The target is an XRE family transcriptional regulator from Campylobacter, or possibly one domain of it. Its site combines a helical stretch from arginine through tyrosine and threonine, the loop that follows, and residues near the N-terminus. The binder is an antibody Fv, numbered sequentially along each chain.

Target sequence: MQSFKWQISKRLKQAMRERDIDNLTLVRRTDELYSRSHPGHDEDMRAEVYTVLDEYAPNVDIEIFDLVCKILDVKIELGKDA

Starting design: VH: DVQLQESGPSLVKPSQTLSLTCSVTGDFNDDDDLSWIRKFPGNRLEYMGFVDDEGDAYYNPSLKSRISITRDTSKNQYYLDLNSVTTEDTATYYCANGGLEYWGQGTLVTVSA VL: DIVLTQSPATLSVTPGNSVSLSCRASQSIDLLLHWYQQKSHESPRLLIKYAVKRMSGIPSRFSGSGSGTDFTLSINSVETEDFGMYFCQQSLPEIKTFGGGTKLEIK

A model of the two together, with the target as the first chain:
Amino acid sequence: MQSFKWQISKRLKQAMRERDIDNLTLVRRTDELYSRSHPGHDEDMRAEVYTVLDEYAPNVDIEIFDLVCKILDVKIELGKDA
Amino acid sequence: DVQLQESGPSLVKPSQTLSLTCSVTGDFNDDDDLSWIRKFPGNRLEYMGFVDDEGDAYYNPSLKSRISITRDTSKNQYYLDLNSVTTEDTATYYCANGGLEYWGQGTLVTVSA
Amino acid sequence: DIVLTQSPATLSVTPGNSVSLSCRASQSIDLLLHWYQQKSHESPRLLIKYAVKRMSGIPSRFSGSGSGTDFTLSINSVETEDFGMYFCQQSLPEIKTFGGGTKLEIK
Repeated sequence: MQSFKWQISKRLKQAMRERDIDNLTLVRRTDELYSRSHPGHDEDMRAEVYTVLDEYAPNVDIEIFDLVCKILDVKIELGKDA
Repeated sequence: DVQLQESGPSLVKPSQTLSLTCSVTGDFNDDDDLSWIRKFPGNRLEYMGFVDDEGDAYYNPSLKSRISITRDTSKNQYYLDLNSVTTEDTATYYCANGGLEYWGQGTLVTVSA
Repeated sequence: DIVLTQSPATLSVTPGNSVSLSCRASQSIDLLLHWYQQKSHESPRLLIKYAVKRMSGIPSRFSGSGSGTDFTLSINSVETEDFGMYFCQQSLPEIKTFGGGTKLEIK
């Protein structure tokens, strides 16, 4: 059984390959977007982005996750009850 | 819950092949990699290699000519073969997932004449 | 090859005191440094990923810091269950390596 975190992390890494975006570029762009709504923040954006990408990492920051999805043009849609 | 368990002989003679099985039960992700790690006497850890979900294996260069890591998808079992062992291969052998988050209990293998 | 050097090899501490364990990489590994604990007769337990991210269920007295080549694991107010071996591990290339370990023992 694959968790949602496992599946989405794999999809995000695939999107990085498709768009030729490396880890450093993703971190920089995420930090730029995050800083717009959090001036003067002291978050370690590398650790946060690596956590989003890592299938095994817990405790993902949902706002940073959302930013990474936007940068990589990965759309997350909620399904309906069957 | 995920459980990994190593099995195989506890004693192997020099020049023989060390063969171990990792059996996986529970909610193990079948897209995950499976890694083998060993711990020598004196507490030194060595990453041996892994096999991915497509069955492709990747090995520590120090072992490359002697090691084989394989999987049997129908049995949820993974295998380590280490050829031409010497007493320097005496260690506790662990299997773990790709991220080294889940580890087996470890099995001590002694290589002795 | 990336070599991880841990110091000290052995660290003796009285419970309640705080300690810091060092891991140094032979070249920059960014934040791709992870910390494990291994007690006698147990398997390694992942404490911290990416130098700073504490795993779920790990007590808050454990914290990590550093990037590049110099990394530290800090244990604030050591408890008796914390004694054992501590290893750093890097994941920059797919073939991982471990440091030589630090033994944390009761003073």

All structures and binding effects here come from computation, not measurement.

At the start, the light chain faces target R46 through D54, along with P58, while the heavy chain meets target Q2, W6 and Y56. Each step is compared with the current lead, initially this design.

Carrying heavy-chain G99->T, the binder is predicted to be impaired in binding. The glycine only grazes target Y56, and the threonine variant cannot be placed reliably. A branched side chain may be awkward in this CDR-H3 turn. The swap is dropped.

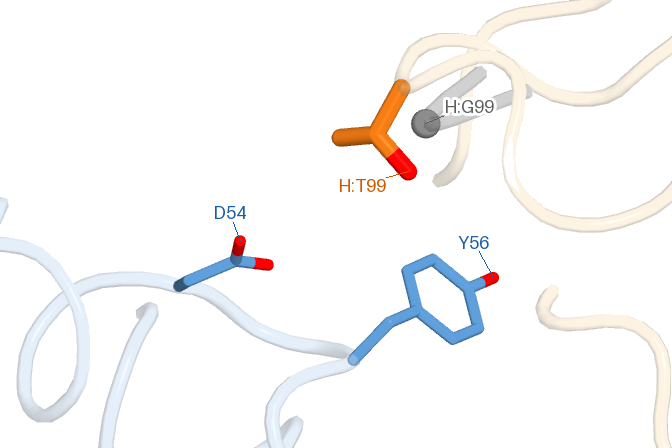
Heavy-chain G99->T near target D54 and Y56, with the old residue gray, the new orange and the target blue. Each close-up shows one of several predicted models, with close polar atoms joined by dashes; a bond that most other predictions lack is treated as absent in the text.

Heavy-chain D53->H + light-chain L32->F on the binder: predicted binding goes up. Heavy-chain position 53 has no steady contact before or after. Light-chain position 32, in CDR-L1, rests against target Y50 either way, and an aromatic ring may fit that tyrosine better, though neither swap is isolated. Both enter the current lead.

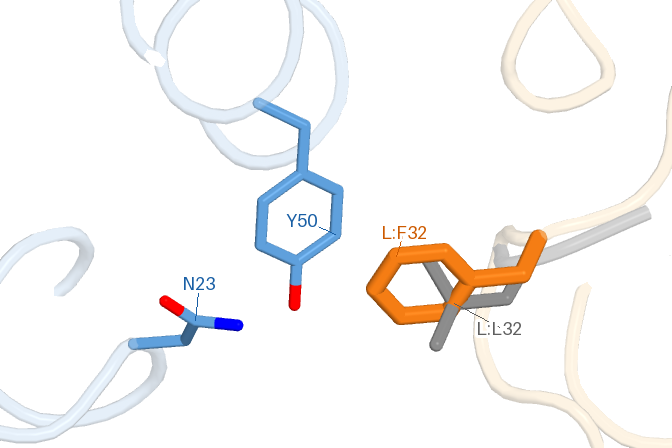
Light-chain L32->F with target N23 and Y50.

Predicted affinity following light-chain Y50->N turns out far lower. This CDR-L2 tyrosine lies against target Y50 and D54 and hydrogen-bonds to D54. Asparagine yields no trustworthy pose, plausibly because it lacks the ring's surface and reach. The tyrosine stays.

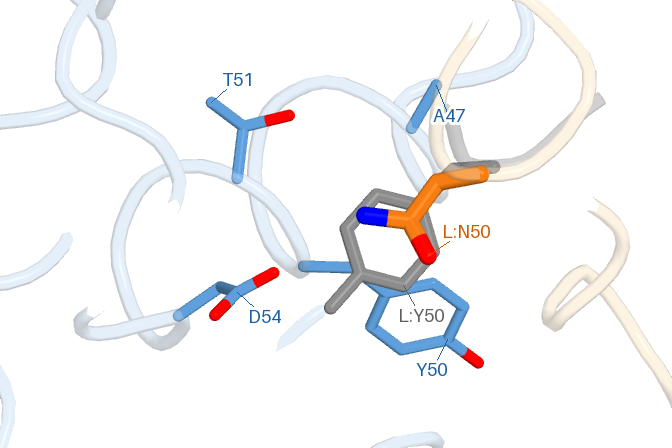
Light-chain Y50->N, laid onto the earlier pose, with target A47, Y50, T51 and D54.

Variant heavy-chain D32->V + G99->V behaves as a compromised binder in the model. Heavy-chain D32 touches target W6 and hydrogen-bonds to Y56, whereas valine only brushes Q2 and Y56. Heavy-chain V99 reaches target Y56 and the D33 backbone bonds to it, but heavy-chain N29 and E101 lose their contacts. The cost cannot be assigned to either swap, and both are dropped.

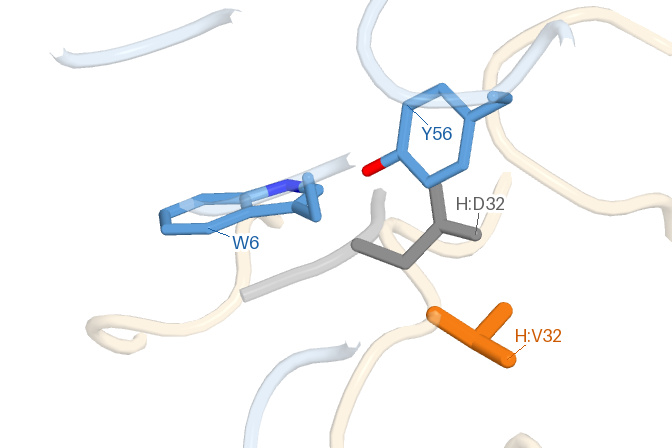
Heavy-chain D32->V with target W6 and Y56.

Consider light-chain K49->H. Relative to the current lead, predicted affinity is raised. This framework lysine forms a salt bridge with target D54, while histidine sits against A57 instead. A compact ring may suit this loop better than a flexible charge that is costly to strip of water. The histidine is kept.

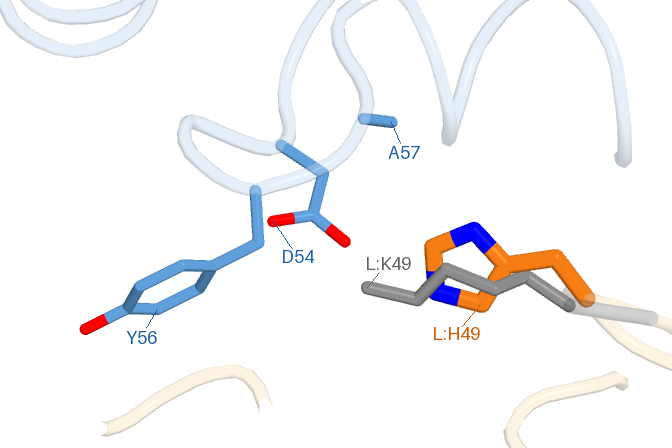
Light-chain K49->H with target D54, Y56 and A57.

Carrying heavy-chain E54->D + light-chain F32->L, the binder is predicted to be severely impaired. Heavy-chain E54 has no steady contact, light-chain F32 lies against target Y50, and the variant has no dependable pose. Losing the ring is a plausible cause, but leucine held a pose in the starting design, so the contacts leave the size of the fall unexplained. Neither swap stays.

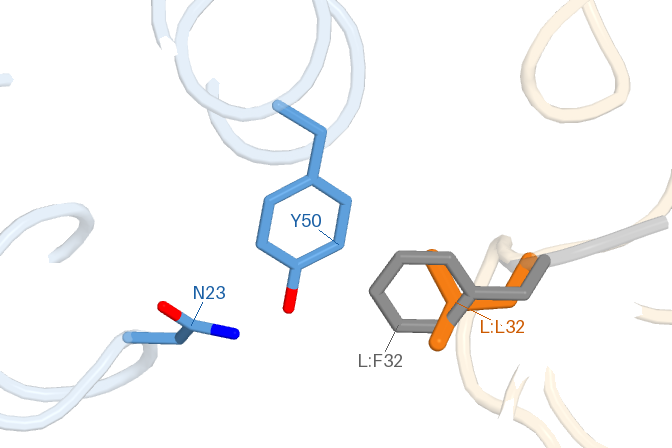
Light-chain F32->L with target N23 and Y50.

Heavy-chain D32->S on the binder: predicted binding is about flat. Serine gives up the aspartate's contacts with target W6 and Y56, including the hydrogen bond. Heavy-chain N29 and D31 also leave W6, while light-chain Y50 picks up target A47. The aspartate seems dispensable, but the current lead is unchanged.

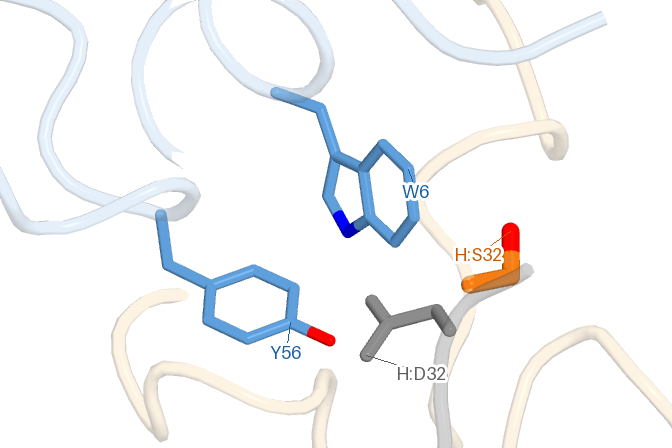
Heavy-chain D32->S with target W6 and Y56.

Computed affinity following heavy-chain D31->I + light-chain L31->T turns out far lower. The aspartate touches target Q2 and W6 and hydrogen-bonds to Q2, while the leucine nestles among target R46, A47 and Y50. The variant cannot be positioned with confidence. Either change could be responsible, and both are discarded.

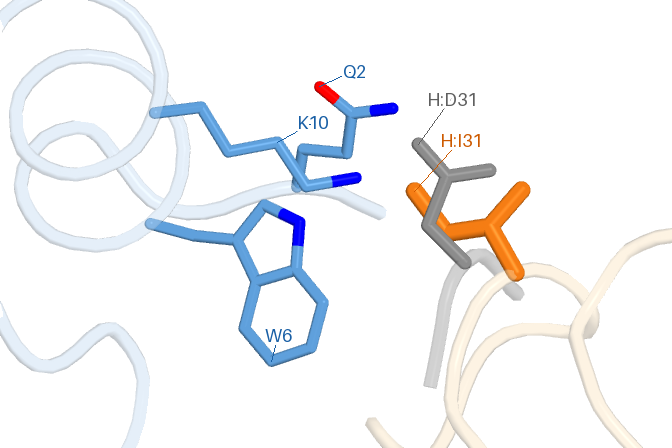
Heavy-chain D31->I, laid onto the earlier pose, with target Q2, W6 and K10.

Variant light-chain L31->T behaves as a badly compromised binder in the model. Again no reliable pose emerges, so this swap suffices for a large loss, leaving heavy-chain D31->I unjudged. Threonine is shorter and more polar than leucine, and probably covers target A47 and the nonpolar parts of R46 and Y50 poorly. Leucine is retained.

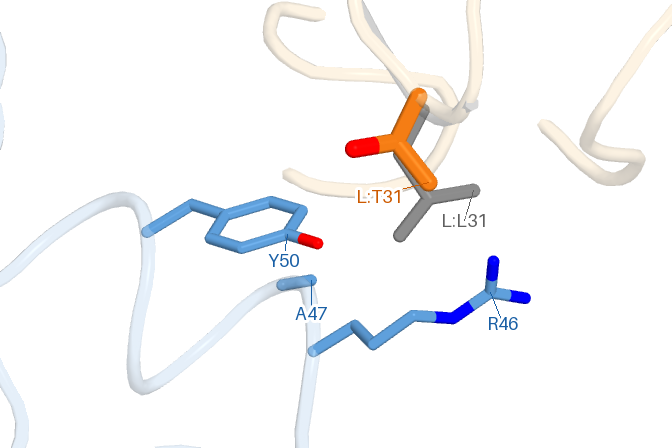
Light-chain L31->T, laid onto the earlier pose, with target R46, A47 and Y50.

Consider heavy-chain D30->E + light-chain D30->N. Predicted affinity is sharply lowered. The heavy-chain swap loses only a faint touch on target M1. Light-chain D30, however, forms a salt bridge with target R46 and a hydrogen bond with Y50, whereas neutral asparagine bonds to D44 and touches A47 in a shifted pose.

In that pose, light-chain L31 loses its contacts, and heavy-chain D33 pairs with target K10 but approaches the like-charged E55. The missing light-chain charge is the likelier cause, although it is not tested alone. The pair is rejected.

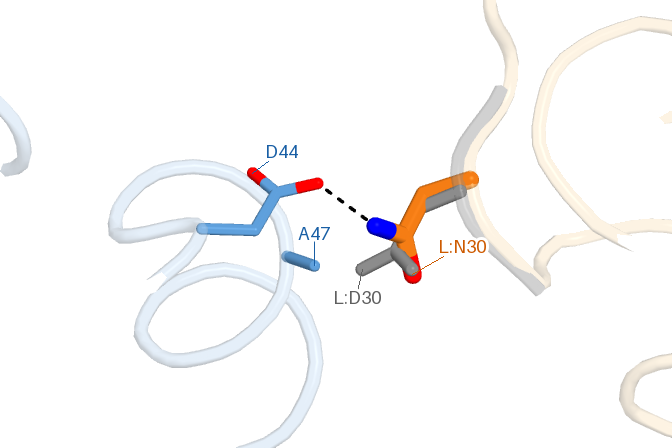
Light-chain D30->N with target D44 and A47, the old binder laid onto the new pose.

Carrying heavy-chain D27->M + light-chain Y50->W, the binder is expected to be greatly impaired. Heavy-chain D27 has no steady contact, while the tyrosine meets target Y50, T51 and D54. No convincing pose results. Tryptophan is aromatic but bulkier and lacks the hydroxyl, so it may fit poorly beside target D54, though the methionine could contribute. Neither is adopted.

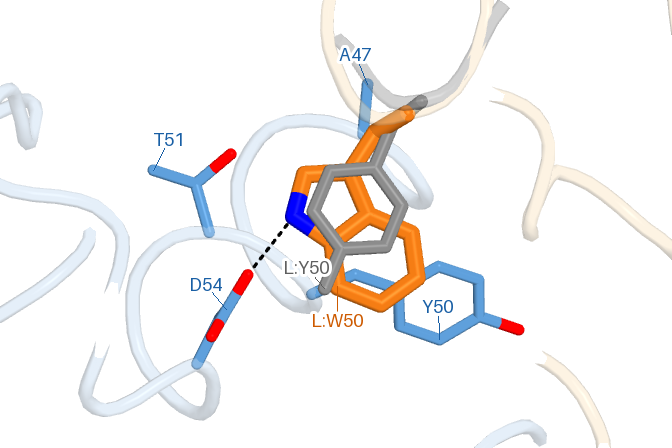
Light-chain Y50->W with target A47, Y50, T51 and D54.

Heavy-chain E101->L on the binder: predicted binding goes up. Both side chains at this CDR-H3 position lean against target Y56. Leucine probably offers the ring a better surface, and it removes a negative charge near a loop containing target D54 and E55. It joins the current lead.

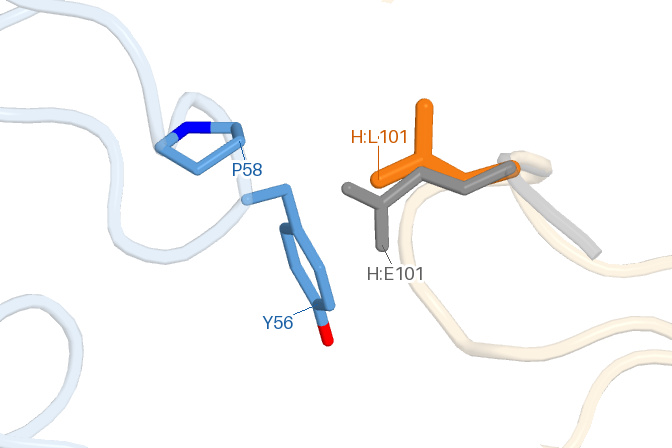
Heavy-chain E101->L with target Y56 and P58.

Predicted affinity following heavy-chain D32->I + light-chain P93->G turns out higher. Isoleucine gives up target W6 and Y56 and merely skims Q2. Heavy-chain D33 takes over the hydrogen bond to Y56 and H53 reaches Q2, while heavy-chain N29 and D31 leave W6 and L101 leaves Y56. Light-chain position 93 has no steady contact in either form. The gain may come from loop rearrangement, but the contacts do not settle it. Both swaps are carried forward.

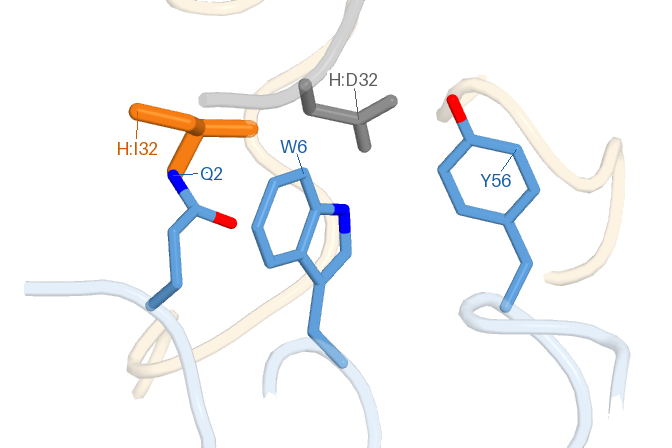
Heavy-chain D32->I with target Q2, W6 and Y56.

Variant heavy-chain G99->T + light-chain F32->Y behaves as a much weaker binder in the model. Threonine now meets target Y56, and tyrosine keeps the contact with target Y50. Heavy-chain F28 and D30 gain contacts at the target's N-terminus, while H53 loses Q2. These changes hardly explain so large a fall. Threonine was unfavorable alone earlier, so the tyrosine's share is unknown. Both are dropped.

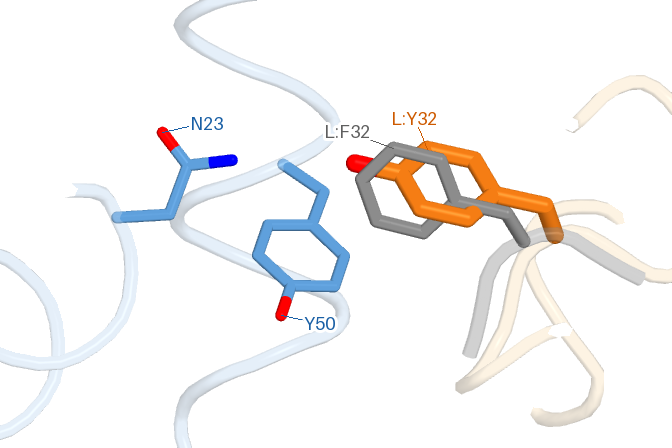
Light-chain F32->Y with target N23 and Y50.

Consider light-chain Y50->L + S56->G. Predicted affinity is lowered. Leucine touches target Y50 and T51 but loses the tyrosine's contacts with A47 and D54, including the hydrogen bond. Light-chain position 56 only grazes target N59 either way. Nonpolar bulk may replace part of the tyrosine's role, though the swaps are not separated. The current lead stands.

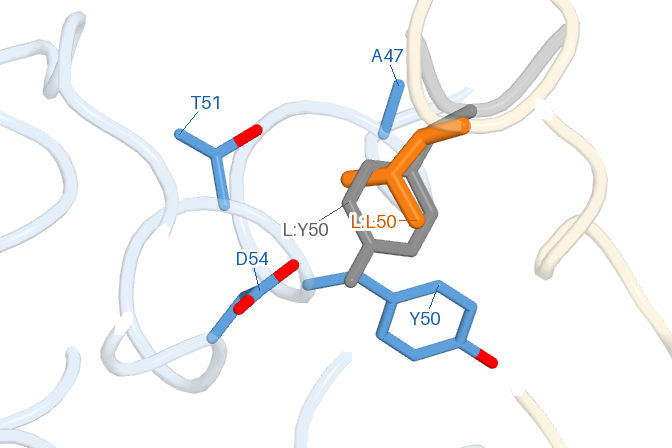
Light-chain Y50->L with target A47, Y50, T51 and D54.

The best design carries heavy-chain D32->I + D53->H + E101->L and light-chain L32->F + K49->H + P93->G. It is predicted to bind far better than the start, with a confidently modelled interface.

Final design: VH: DVQLQESGPSLVKPSQTLSLTCSVTGDFNDDIDLSWIRKFPGNRLEYMGFVDHEGDAYYNPSLKSRISITRDTSKNQYYLDLNSVTTEDTATYYCANGGLLYWGQGTLVTVSA VL: DIVLTQSPATLSVTPGNSVSLSCRASQSIDLFLHWYQQKSHESPRLLIHYAVKRMSGIPSRFSGSGSGTDFTLSINSVETEDFGMYFCQQSLGEIKTFGGGTKLEIK

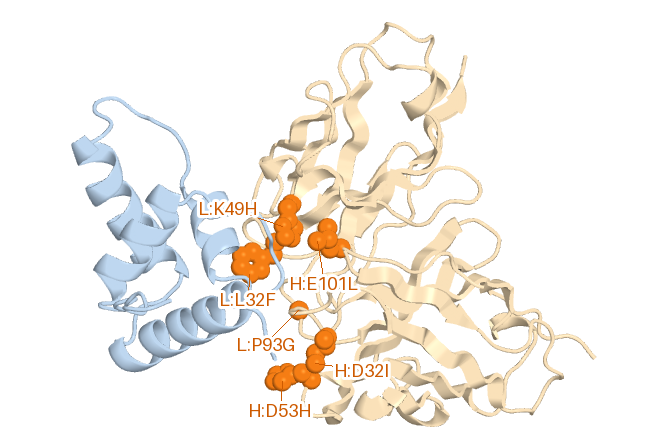
The whole final complex, target pale blue and binder pale orange, with side chains that differ from the start as orange spheres.

The predictions favor a light chain that surrounds target Y50: an acid at position 30 to pair with target R46, leucine at 31, probably phenylalanine at 32, and tyrosine at 50 to hydrogen-bond with target D54. At light-chain 49 they prefer histidine beside target A57 to a lysine salt bridge. Light-chain K53 pairs with target E48 and M55 covers P58, though neither is varied.

On the heavy chain, they favor leucine over glutamate at 101, which ends up against target P58. In the final model, heavy-chain D31 and D33 hold target Y56 and H53 meets Q2 and W6, while position 32 needs no acid. The changes to avoid are a small polar residue at light-chain 31 or 50 and, on less isolated evidence, other replacements of that tyrosine, loss of the light-chain D30 charge, or a branched side chain in place of heavy-chain G99.